The target was the lactose-specific EIIA component of the PTS system from Lactobacillus.

Target sequence: MDLENQSKEQKIQLMAFEIISNSGDAFDYFYQSVEKAQNANFKEAEILQKKGNESLNKAHKSQTGLLVSETNKEDIPYSILMVHAQDHLTMAIFFGRMSKLFINLWKEIHKNE

Starting binder sequence: MLSKEERKKLKAEFEKDFADKLKEIHEALANGDFEASEKILDKMVEAAEKFIEKLLSDDDLKEILDFFIKIMEKV

In silico complex, binder last:
Amino acid sequence: MDLENQSKEQKIQLMAFEIISNSGDAFDYFYQSVEKAQNANFKEAEILQKKGNESLNKAHKSQTGLLVSETNKEDIPYSILMVHAQDHLTMAIFFGRMSKLFINLWKEIHKNE
Amino acid sequence: MLSKEERKKLKAEFEKDFADKLKEIHEALANGDFEASEKILDKMVEAAEKFIEKLLSDDDLKEILDFFIKIMEKV
């Protein structure tokens, strides 16, 4: 591996960590939004949903960049890191969808009180 | 209205199916099959929506929310 290939590996590693970080932020915002909805703070829940979606968008943009730069797929450490990062993004997407459902259900619960 | 035993059975069936689909998504991503992973994710969301709609109480919702959090900690 030359200095040029080490730079490409470092860039790919950074992009994978960006996916993990932004996916984690999205998940945290979605979780906080559900907590607000449990307490009938639905305006705050909506603000947190928007922040979660913004973090998801950042993770998606980083994923697109990582897939284009995937010329070093044969490097086992980077392949494992990439799959791990995509697992995090998958869970953040899933929980974003579920958090919207939870908020709507808690709205109905609070209406019937 | 479902009995406590029926809810426990449905929850266990949902949790097993969810874990199986997570494994399938991981394997699809490891194979670079992003189309397959997206299709499995969509089915995961649909199954979760159907299961959660059968839950009618605050306590049920908190319980399944806790399940999702614990799964995420293992990822």

All structures and effects on binding described here were predicted computationally, not measured.

## Variant 1

The complex formed with the binder bearing V45K+D58W+L61V was predicted to be far looser than with the starting design. No reliable binding arrangement emerged. Originally, binder Val45 lay against target Phe94, Arg97 and Met98, Asp58 hydrogen-bonded to target Trp106, and Leu61 touched target Phe102, Leu105 and Trp106. A positive charge near Arg97, a lost hydrogen bond or reduced hydrophobic packing could each have contributed. The starting design remained the current lead.

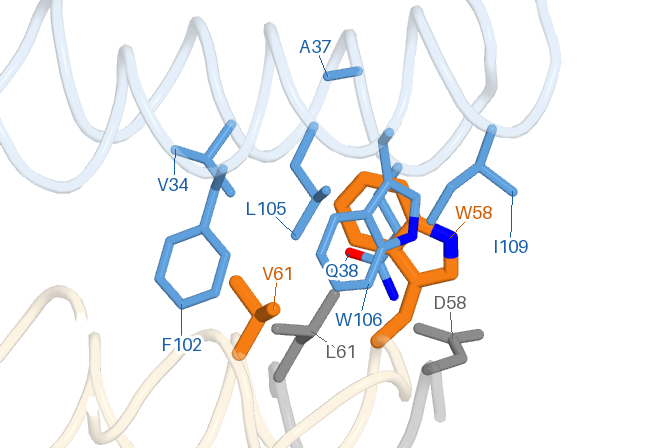
L61V and D58W near target Phe102, Leu105 and Trp106, with old side chains gray, new ones orange and target residues blue. Here and below, any dashes link polar atoms that lie close in one sampled model; the text counts only contacts that most of the models share.

## Variant 2

For S57N+I69L+M72F, the predicted binding verdict was neutral. Binder Ser57 had only grazed target Ile109, and asparagine found no lasting partner. Leu69 preserved the contacts with target Phe27 and Tyr31, as Phe72 did with target Phe27 and Met91. These hydrophobic replacements apparently did much the same job as their predecessors, and the current lead was kept.

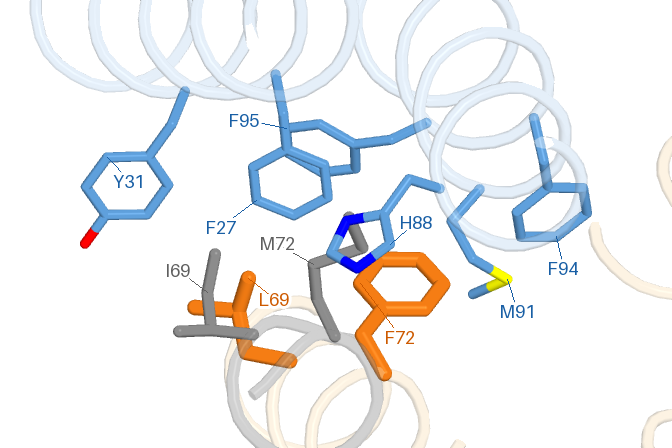
M72F and I69L near target Phe27, Tyr31 and Met91.

## Variant 3

When introduced into the current lead, I25V+L65A+F68W severely impaired predicted binding and was not retained. The binder could no longer be placed with confidence. Its Ile25 had touched target Thr90, while Leu65 and Phe68 shared a largely aromatic surface that included target Phe95 and Phe102. Alanine may have left a cavity there, and tryptophan may have been too bulky.

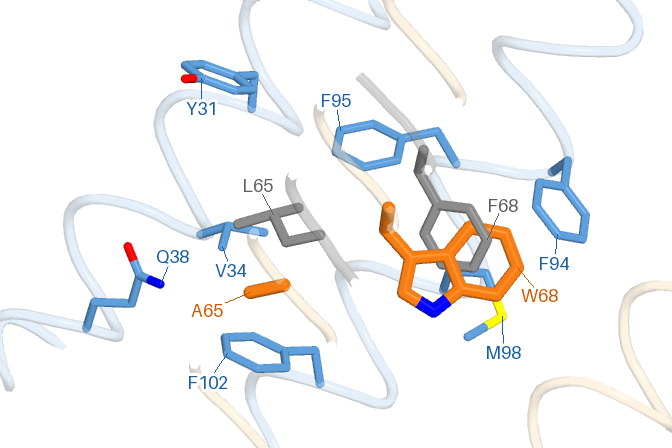
L65A and F68W near target Tyr31, Phe94, Phe95 and Phe102.

## Variant 4

With M44V+I52L+V75H, the complex was expected to be about as tight as with the current lead, which stayed in place. Binder Val44 still reached target Phe94, and Leu52 added target Met98 to the existing Leu101 and Phe102 contacts. His75, however, only brushed target His84, Asp87 and His88, whereas valine had rested against the latter two. Small gains and losses may have cancelled.

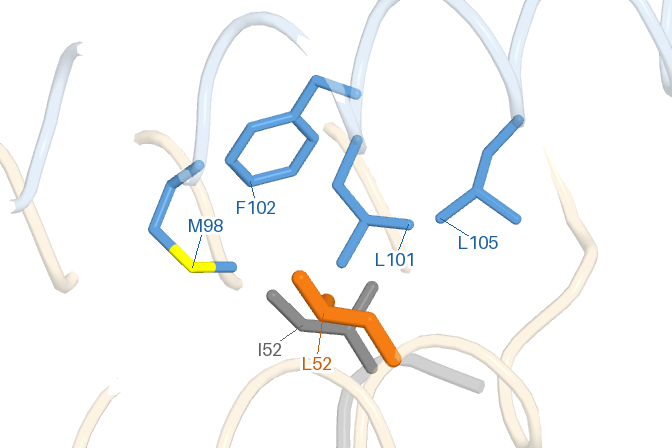
I52L near target Met98, Leu101 and Phe102.

## Variant 5

The computed binding verdict on V45I+D58P+I69V was favorable. Binder Pro58 exchanged the aspartate's hydrogen bond to target Trp106 for packing against Trp106 and Ile109. Proline often suits the start of a helix, here the third, and its ring can lie against an aromatic face. Ile45 kept target Phe94 and Arg97 but lost Met98, while Val69 kept target Tyr31 but lost Phe27.

Elsewhere, binder Phe18 and Ile71 gained target Met91, and binder Lys62 gained target Gln38. No single mutation could be credited, and all three were carried forward in the current lead.

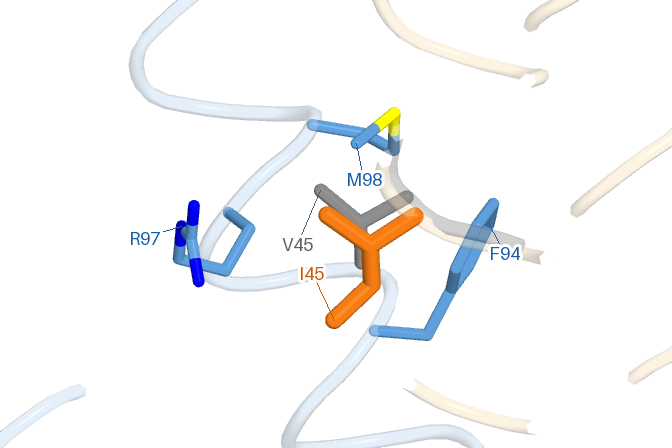
V45I near target Phe94, Arg97 and Met98.

## Variant 6

Introducing F18Y+L29F+K62R weakened predicted binding, so the current lead was unchanged. In the binder's first helix, Tyr18 held target Phe94 but lost Met91, and Phe29 reached only target Gln86, as leucine had. Arg62 kept target Trp106 but lost Gln38. The larger side chains thus found no new partners, and the lost contacts may explain the decline.

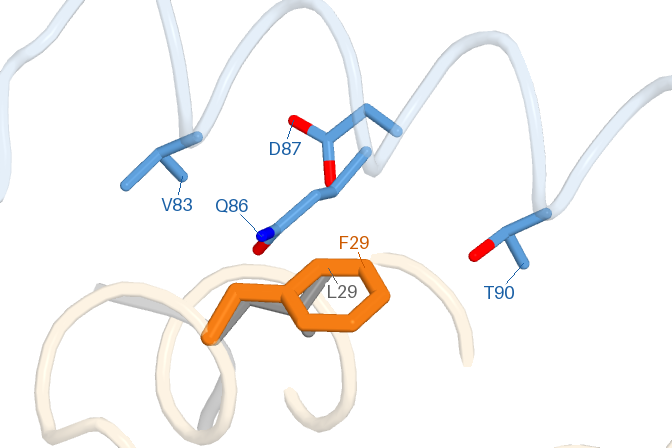
L29F near target Val83, Gln86, Asp87 and Thr90.

## Variant 7

The binder bearing I25L+I45E+P58V was predicted to form a much looser complex and was set aside. Leu25 still touched target Thr90, but Val58 lost target Ile109. Although Glu45 might have paired with target Arg97, it scarcely reached it and gave up the isoleucine's packing on target Phe94. The salt bridge from binder Glu49 to Arg97 also disappeared. Together with variant 1, this suggested that charge was poorly suited to position 45.

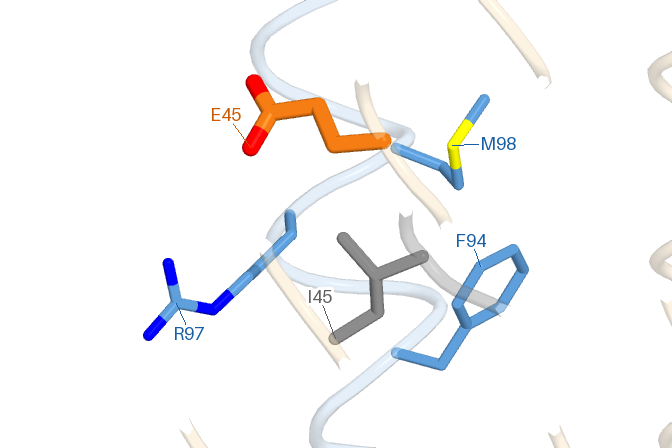
I45E near target Phe94, Arg97 and Met98.

## Variant 8

For F18A+K62F+M72W, the modelled binding verdict was strongly unfavorable, and the current lead stood. Removing the ring of binder Phe18 abolished its contacts with target Met91 and Phe94. Phe62 retained the lysine's partners, while Trp72 spread onto target Ser23, Gly24 and Ala92. Binder Phe68 gained target Met91 but lost Phe102. Broader contact at position 72 apparently could not offset the losses in aromatic packing, or itself disturbed the fit.

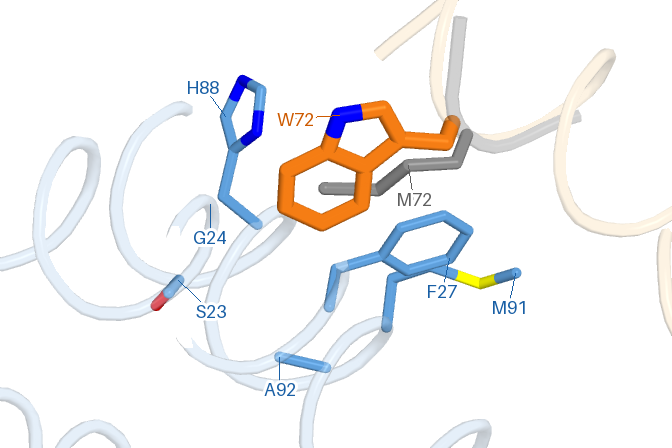
M72W near target Ser23, Gly24, Phe27, Met91 and Ala92.

## Variant 9

Adding F34I+E53P+I71F had no appreciable effect on predicted binding, and the mutations were not kept. Binder Ile34 met target Leu67, whereas phenylalanine had skimmed target Tyr78 and Gln86. Pro53 maintained contact with target Leu101, despite proline's tendency to disrupt helices, and Phe71 lost target Met91. These positions appeared fairly tolerant, although opposing effects were possible.

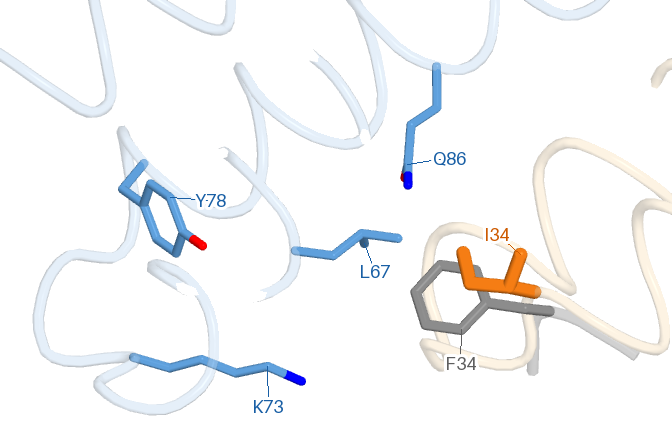
F34I near target Leu67, Tyr78 and Gln86.

## Variant 10

The complex with F18I+E49D+E53D was computed to be looser than with the current lead, which was retained. Binder Glu49 had formed a salt bridge with target Arg97 and lain along Met98 and Leu101. Aspartate, one methylene shorter, merely grazed Leu101 from position 49 and made no persistent contact from position 53. Ile18 also lost target Met91, and binder Lys62 lost target Gln38 and Trp106. Insufficient reach was a plausible cause.

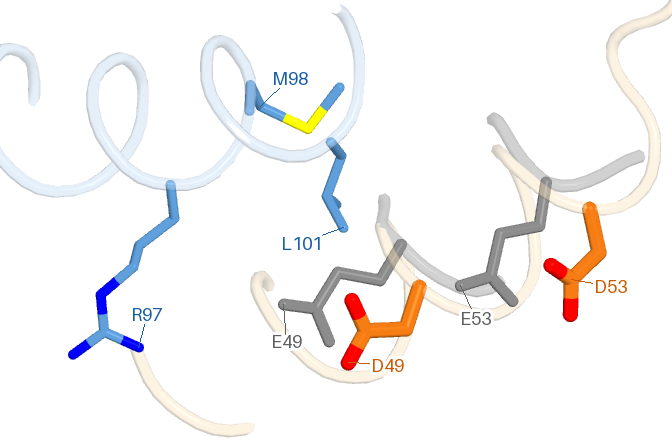
E49D and E53D near target Arg97, Met98 and Leu101.

## Variant 11

The predicted verdict on G32Q+A48L+K62F was highly unfavorable for binding, leaving the current lead unchanged. Binder Gln32 gained target Tyr78, Leu48 added target Leu101 to the alanine's Phe94 and Met98 contacts, and Phe62 kept target Gln38 and Trp106. Yet binder Leu65 and Phe68 both lost target Phe102. Leucine may have wedged the surfaces apart, although K62F, shared with variant 8, could also have been responsible.

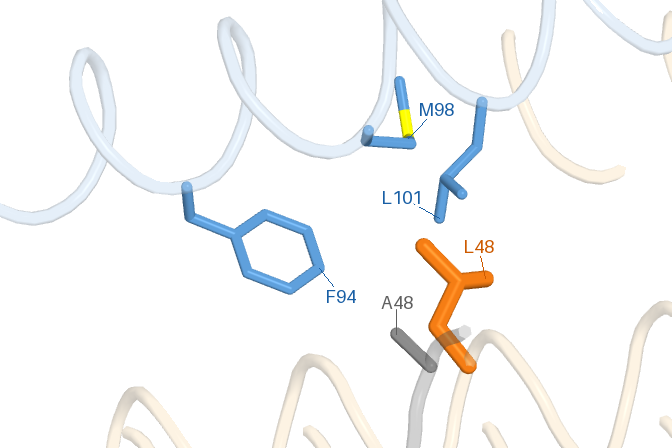
A48L near target Phe94, Met98 and Leu101.

## Variant 12

When placed in the current lead, I25L+L29R+F34G impaired modelled binding and was discarded. Binder Leu25 stayed on target Thr90, to which Arg29 added a hydrogen bond, while Gly34 had no stable contact. Packing was lost between binder His26, Met44 and Leu65 and target Asp87, Phe94 and Val34, respectively. These losses may have outweighed the new bond, and flexible glycine may have destabilized the second helix.

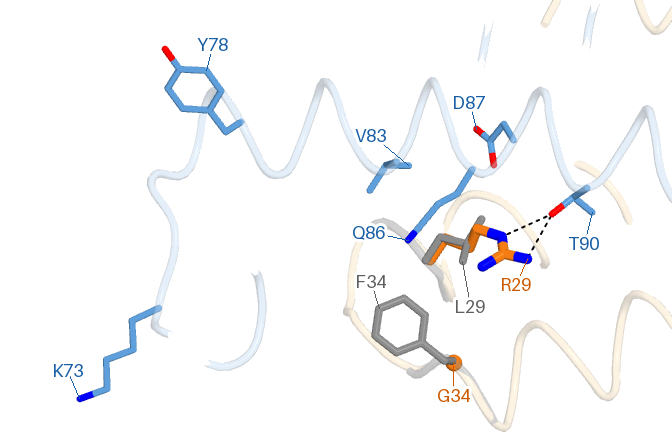
L29R and F34G near target Tyr78, Gln86 and Thr90.

## Variant 13

With F18W+L22V+L29Q, the complex was predicted to be looser, and the current lead was kept. Binder Trp18 and Val22 preserved their predecessors' contacts, and Gln29 added hydrogen bonds to target Asp87 and Thr90. Such bonds may barely repay the cost of removing water from polar groups. The local contacts did not explain the decline, but farther away binder Glu49 lost its salt bridge to target Arg97, and binder Ile71 lost target Met91.

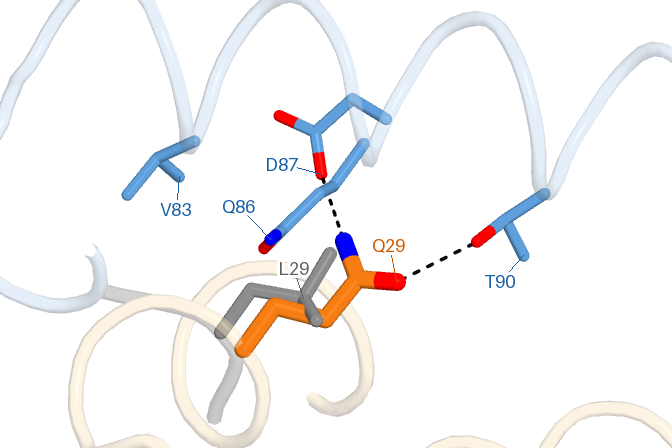
L29Q near target Gln86, Asp87 and Thr90.

## Variant 14

For A30T+F68A+V69S, the computed binding verdict was very unfavorable, and none of the mutations was adopted. The prediction gave no dependable binding geometry. Binder Ala30 had touched target Val83, Phe68 had spanned target Phe94, Phe95, Met98 and Phe102, and Val69 had met target Tyr31. Deleting the ring and placing a polar serine beside it probably stripped away central hydrophobic packing, though threonine's part was unknown.

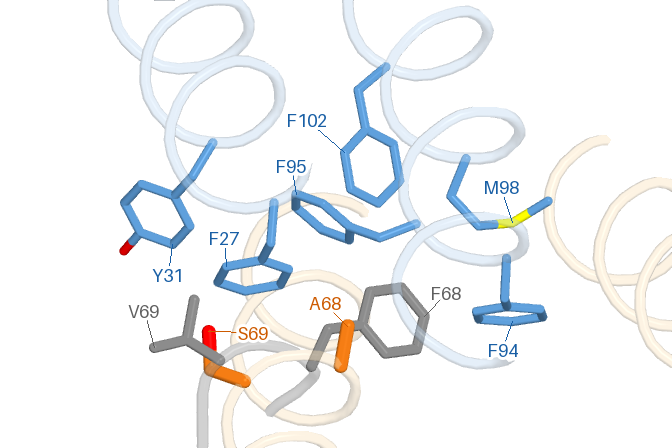
F68A and V69S near target Tyr31, Phe94, Phe95 and Phe102.

## Variant 15

Introducing I52L+M72H+V75I improved predicted binding, and this variant became the current lead. Binder Leu52 kept target Leu101 and Phe102, while His72 kept target Phe27 and Met91 but released His88. The terminal Ile75 held target His88 and traded Asp87 for Met91, a better chemical match for a hydrocarbon side chain. Binder Phe68 also gained Met91, as binder Leu22 lost it.

Repacking around this target methionine may have supplied the benefit. I52L had appeared in the neutral variant 4, but with different companions, so its contribution remained unresolved.

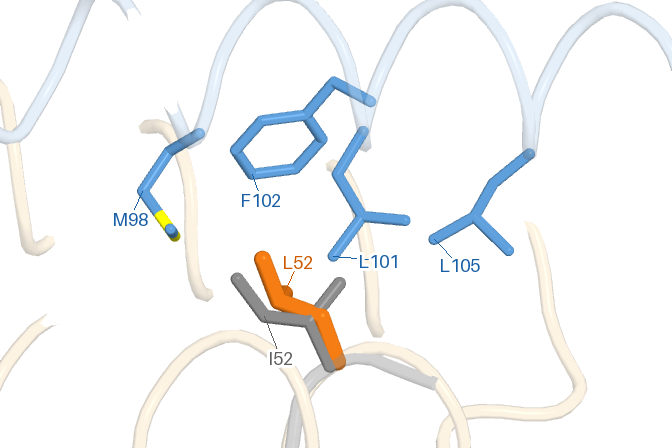
I52L near target Leu101, Phe102 and Leu105.

## Variant 16

The complex with F18Y+L65R+F68Y was expected to be far looser than with the current lead, and the variant was dropped. No trustworthy placement of the binder was found. Its Leu65 had nestled among target Tyr31, Val34, Phe95 and Phe102, an unpromising setting for charged arginine. Binder Phe18 and Phe68 had both contacted target Met91 and Phe94, where added hydroxyl groups may have lacked room or hydrogen-bonding partners.

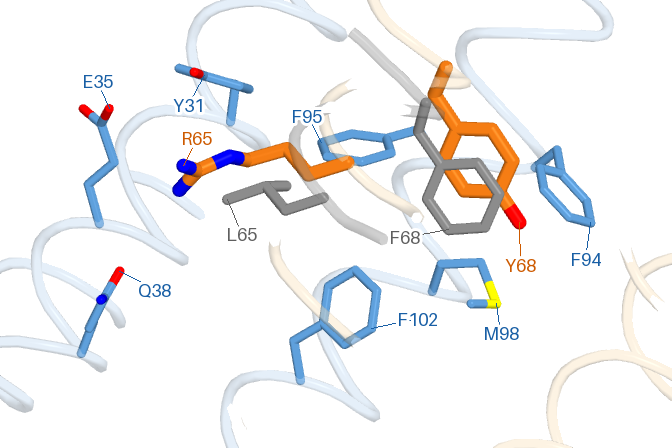
F68Y and L65R near target Tyr31, Phe95, Met98 and Phe102.

## The final design

The best design overall was variant 15, which combined V45I+D58P+I69V with I52L+M72H+V75I. It was predicted to bind far better than the starting design, with a confidently modelled interface.

Final binder sequence: MLSKEERKKLKAEFEKDFADKLKEIHEALANGDFEASEKILDKMIEAAEKFLEKLLSPDDLKEILDFFVKIHEKI

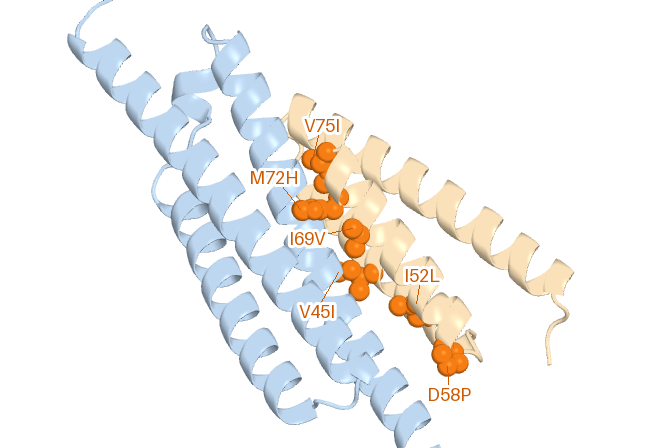
The final complex, with the target pale blue, the binder pale orange and side chains that differ from the start as orange spheres.

Because mutations were always tested in groups, preferences at single positions remained inferences. The predictions favored closely fitted hydrophobic packing over target Met91, Phe94, Phe95, Met98 and Phe102. Binder Phe18, Leu65 and Phe68 appeared to carry this core, since every variant that replaced one fared worse. Around them, the favored binder had a branched nonpolar residue at 45, a small alanine at 48, aliphatic side chains at 52, 61 and 69, and a glutamate at 49 long enough to reach target Arg97. Toward the edges, it placed Pro58 and Lys62 against target Trp106, and His72 and Ile75 against target Met91.

The predictions disfavored variants with charge at binder positions 45 or 65, altered size or polarity at 18 or 68, extra bulk at 48, a shorter acid at 49, or replacements for Ile25, Leu29 or Lys62. New hydrogen bonds and wider contacts did not suffice to improve predicted binding when the core packing or the salt bridge was disturbed.